The target is a bacterial DUF465 domain-containing protein, and this sequence may cover just one domain of it: MTTDSQLLKDQLLRTDHGFRQLAEQHHVLDTRLDQLSSQHILSEPEQLERITLKKRKLRLKHRMQHILRRHVDPPTA

The site is a helical surface, approached by a 91-residue minibinder with this starting sequence: SKEAEKKAKEGLSPGERAADRAVRRGLREVFRLLKGALMTEDPKDFRSRMRAARPTLLALLRAPASPYTRARVRAFYAAYQSIARLFGGPQ

On the target, the site runs from E44 and P45, past L48, I51 and T52, to the basic K55, R56 and R59. The binder faces it with helices 2 and 4. All structures and binding outcomes here are predicted, not measured. Each mutant is built on the running best, initially the starting design, and compared with it.

## Mutant 1: F31S

With F31S, in binder helix 2, computed binding drops sharply. The phenylalanine lies against target E44 and L48, whereas serine only hydrogen-bonds to E44. Binder K35 now leans on L48, but apparently neither new contact makes up for the ring's nonpolar surface.

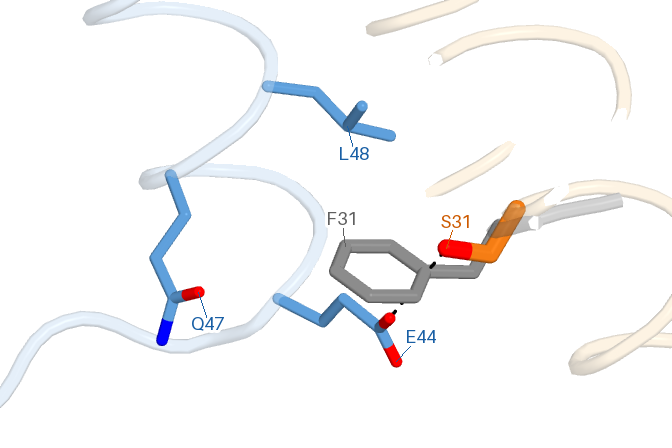
F31S beside target E44, Q47 and L48, with the old side chain gray, the new one orange and target residues blue. Here and below, any dashes link polar atoms that lie close in one sampled model; only those that persist from model to model count as bonds in the text.

## Mutant 2: K35Q

K35Q leaves the ranking about level. Lysine rests against target I51, while glutamine only grazes I51 and L48. Neither the charge nor the closer contact seems important at this helix 2 position. The starting design remains the running best.

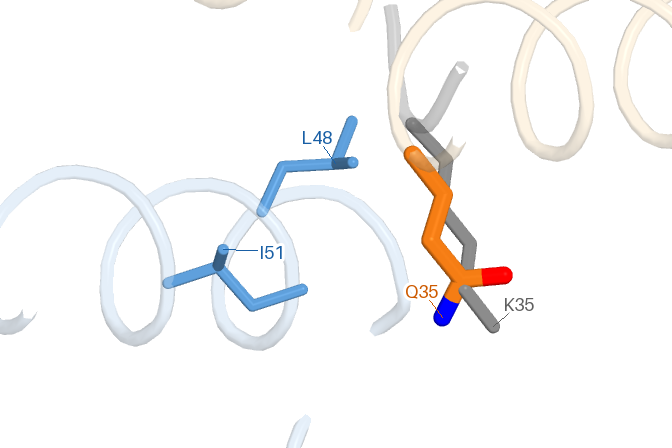
K35Q with target L48 and I51.

## Mutant 3: L34F

L34F makes the modelled interaction much weaker. Both side chains reach target L48 from helix 2, but binder F76 loses its contact with that residue. The larger, rigid ring may disturb how the two binder helices fit around L48.

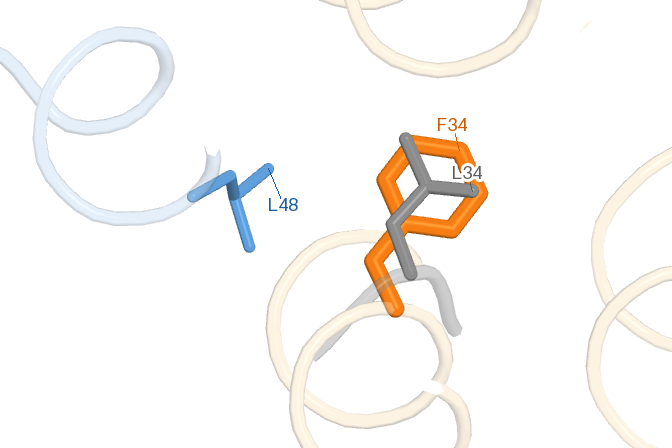
L34F next to target L48.

## Mutant 4: L34Y and F87Y

Together, L34Y and F87Y rank far lower, and the binder cannot be placed reliably. Beforehand, binder L34 meets target L48, and F87 on helix 4 covers target T52, R56 and R59. Crowding by a ring at 34 would agree with L34F, though the swaps' effects cannot be separated.

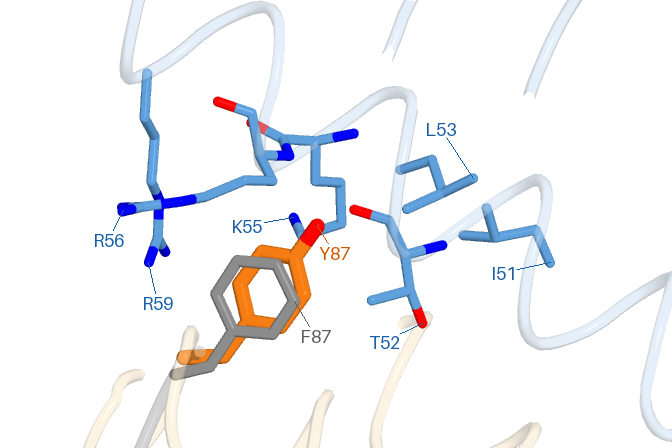
F87Y laid onto the earlier design's pose, with target I51, T52, L53, K55, R56 and R59.

## Mutant 5: F31Q and T56L

Pairing F31Q with T56L sends computed binding far down. Glutamine merely brushes target E44 and Q47, giving up the ring's hold on L48. Binder position 56, in helix 3, has no lasting target contact in either form. Lost packing at 31 is the likelier cause, given F31S.

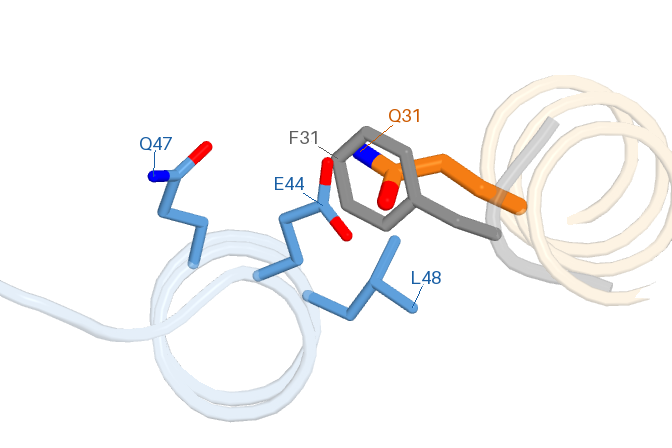
F31Q with target E44, Q47 and L48.

## Mutant 6: L38F and E41Q

L38F with E41Q ranks much lower and yields no trustworthy arrangement of the complex. Binder L38 nestles among target L48, I51 and T52 and has a backbone hydrogen bond to K55, which the binder's loop residue E41 only skims. A ring may not fit leucine's space, although removing a negative charge near K55 could also matter.

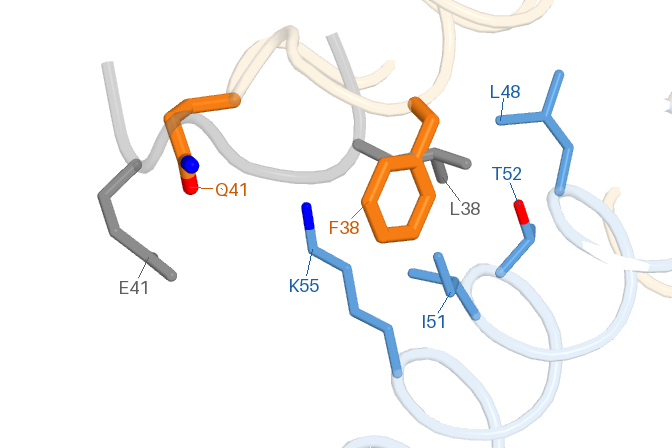
L38F and E41Q with target L48, I51, T52 and K55.

## Mutant 7: M39F

After M39F, computed binding is essentially unchanged. Phenylalanine settles against target I51, which methionine hardly reaches from helix 2. The added contact brings no evident benefit, and the swap is not kept.

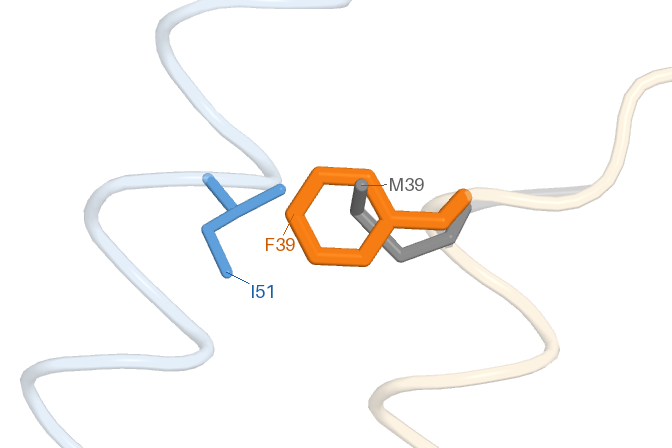
M39F beside target I51.

## Mutant 8: F87A

F87A strengthens the modelled interaction and becomes the running best. Alanine gives up the ring's contacts with target T52, R56 and R59, but binder L86 gains packing against target T52 and K55, and binder L38 against K55. The bulky ring may have kept these leucines from seating closely.

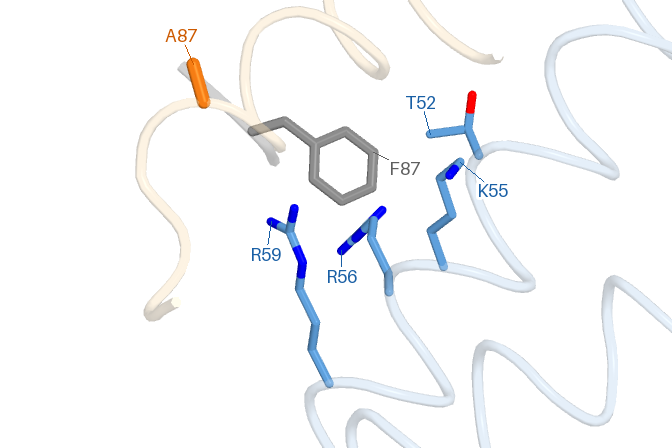
F87A with target T52, K55, R56 and R59.

## Mutant 9: R17K

R17K ranks about the same as the new running best and is set aside. Neither side chain engages the target consistently from this part of helix 2, and the positive charge is preserved.

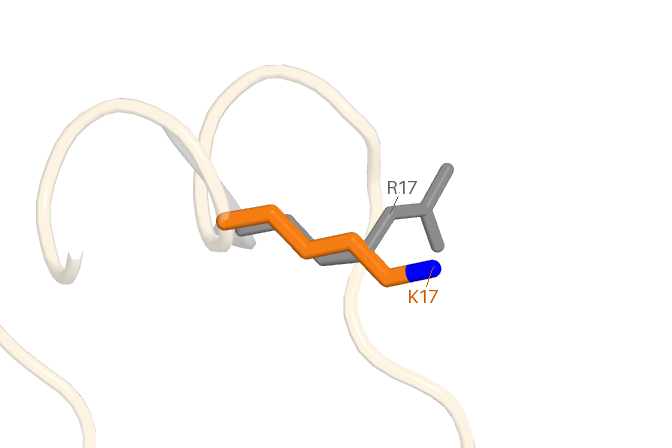
R17K, with no target residue near enough to draw.

## Mutant 10: S82Y

Computed binding goes down with S82Y, in helix 4. Serine lightly touches target T52 and R56, whereas tyrosine spreads over E49, T52, L53 and R56 and hydrogen-bonds to R56. However, binder L38 and L86 lose their packing against target K55, and L86 loses a backbone hydrogen bond to target R59. The ring seems to gain contacts at its neighbours' expense.

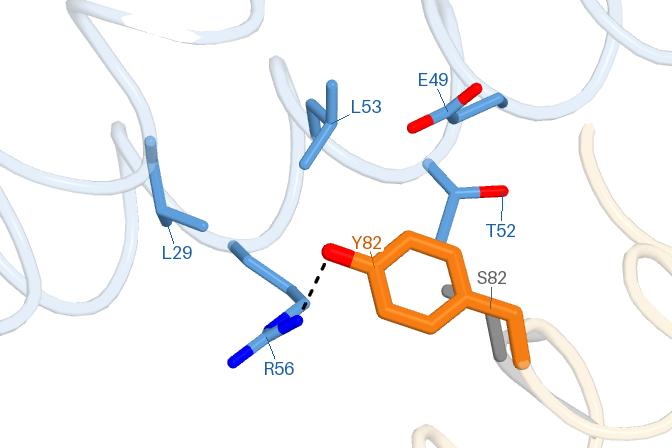
S82Y with target L29, E49, T52, L53 and R56.

## Mutant 11: S82L and A87L

With S82L and A87L, computed binding goes up, and both swaps are carried forward. Binder L82 presses against target E49 and T52, while L87 reaches target T52, K55, R56 and R59, where alanine made no stable contact. Binder A79 also gains contact with target P45. Binder L86's backbone hydrogen bond moves from target R59 to R56.

Leucine plausibly fills these spaces more comfortably than a ring, though neither swap can be credited alone. Binder L38 and L86 again lose packing against target K55, so that loss by itself does not explain S82Y.

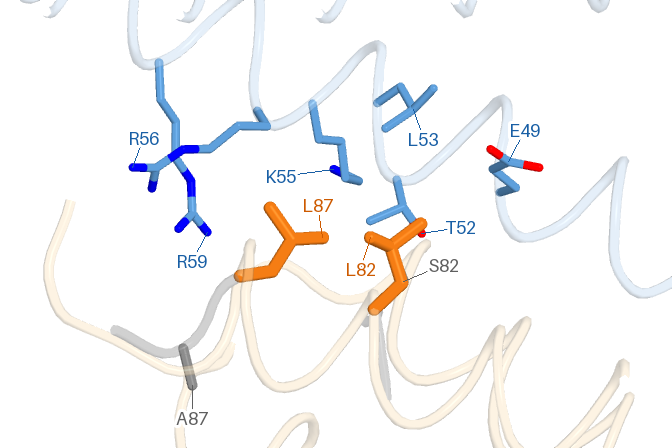
A87L and S82L, with the old binder laid onto the new pose, beside target E49, T52, L53, K55, R56 and R59.

## Mutant 12: K35W and L38Y

K35W plus L38Y ranks far lower, with no dependable placement of the binder. In the running best, K35 is at the fringe of target L48 and I51, while binder L38 sits snugly against them and T52. Another ring at 38 suggests crowding, but the large tryptophan may contribute.

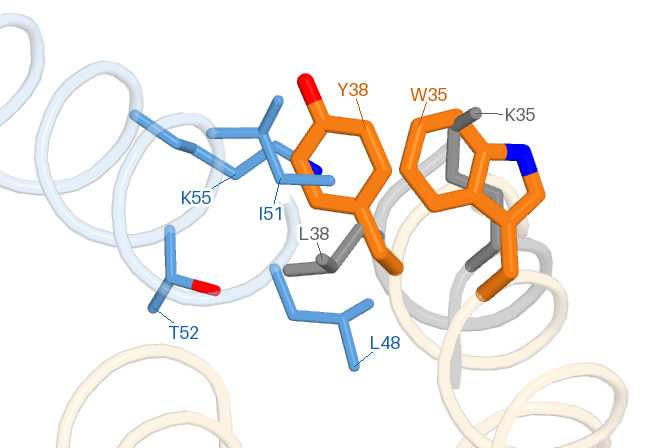
L38Y and K35W with target L48, I51, T52 and K55.

## Mutant 13: K35A

The modelled interaction holds steady with K35A. Alanine retains a glancing contact with target L48, and binder L38 regains packing against target K55. The long lysine appears dispensable, but the running best stays as it is.

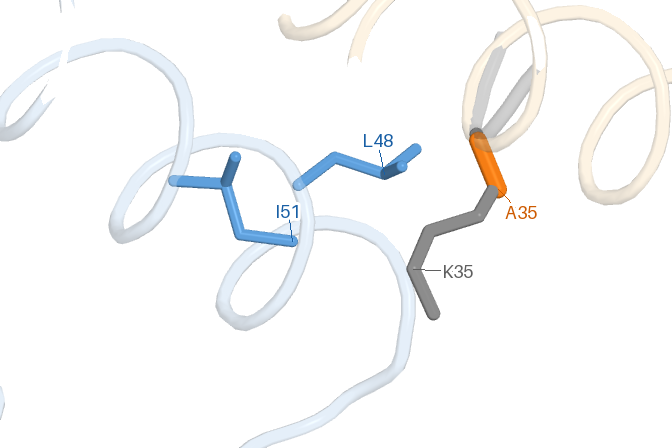
K35A near target L48 and I51.

## Mutant 14: K35L and K44R

K35L and K44R together leave computed binding about where it was, and neither is kept. Leucine lies closer against target L48 than lysine does, while binder position 44, in helix 3, makes no persistent target contact either way. Extra nonpolar contact at 35 seems to add little.

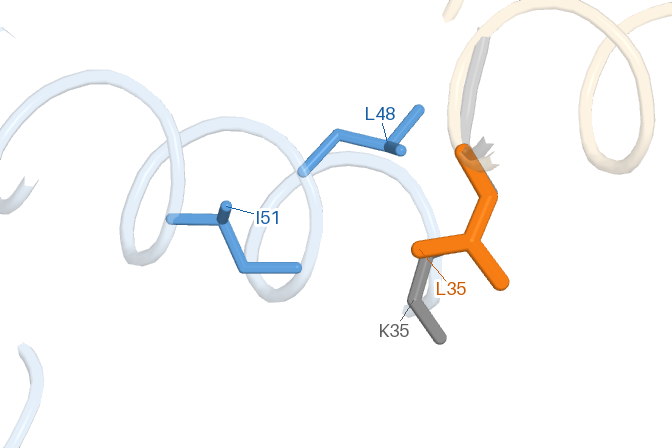
K35L near target L48 and I51.

## Mutant 15: L38Y and A79I

Combining L38Y with A79I ranks much lower and leaves the binder's position uncertain. Both replaced residues adjoin target L48, with binder A79 also meeting target P45. Enlarging them may overfill the space between helices 2 and 4, though either swap could be responsible.

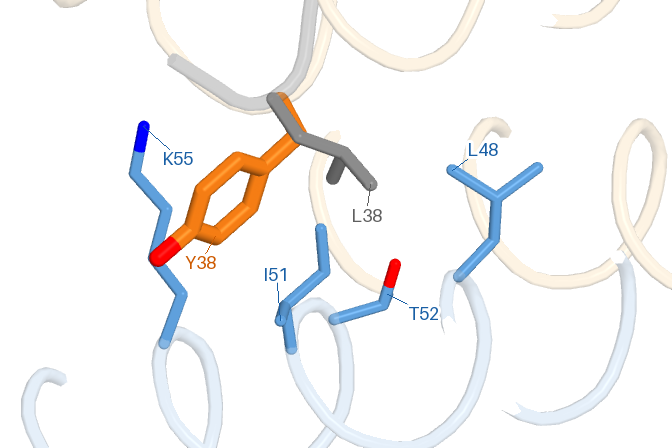
L38Y with target L48, I51, T52 and K55.

## Mutant 16: F31Q and L86E

F31Q with L86E weakens the modelled interaction. Glutamine keeps contact with target E44 but not L48. Glutamate exchanges leucine's packing against target T52 and R56, and its backbone hydrogen bond, for a salt bridge to R56. Binder L87 also loses target R59. The charge pair apparently cannot offset the combined losses, but its own effect is not isolated.

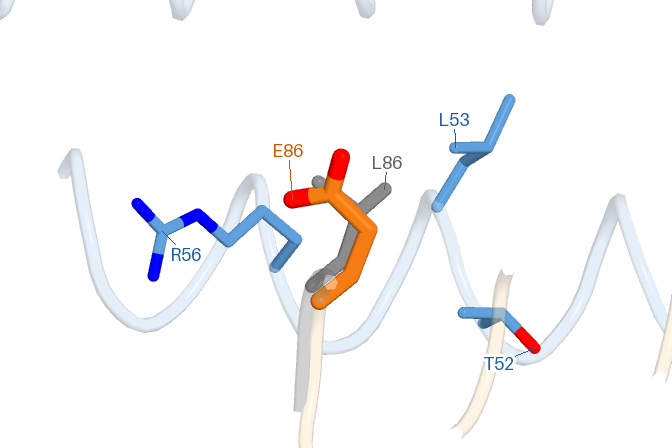
L86E with target T52, L53 and R56.

## The final design

Mutant 11 is the best overall and ranks far higher than the start, from which it differs by S82L and F87L. Its interface is predicted with confidence.

Final sequence: SKEAEKKAKEGLSPGERAADRAVRRGLREVFRLLKGALMTEDPKDFRSRMRAARPTLLALLRAPASPYTRARVRAFYAAYQLIARLLGGPQ

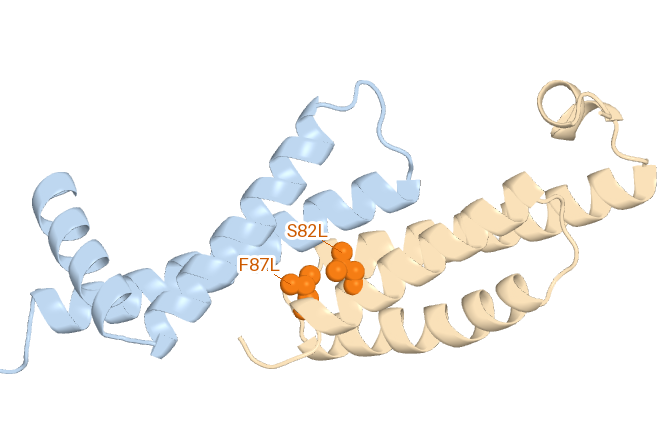
The whole final complex, with the target pale blue, the binder pale orange and side chains that differ from the start as orange spheres.

## What this target wants

The predictions favor a closely fitted nonpolar surface around target L48, I51 and T52, with phenylalanine at binder position 31 and leucines at 34 and 38. On helix 4, binder A75, F76 and A79 cover target P45, and binder R72 forms a salt bridge with target E44, although none of these is varied alone. Further along, the favored combination is leucine at binder positions 82, 86 and 87, lying against target T52 and its charged neighbours, whose long side chains offer nonpolar surface too.

Binder position 35 tolerates several side chains, and 39 accepts phenylalanine, without predicted gain. The predictions argue against polar residues at 31 and aromatic rings at 34, 82 and 87. Rings at 38 also look unfavorable, though that evidence comes only from paired swaps.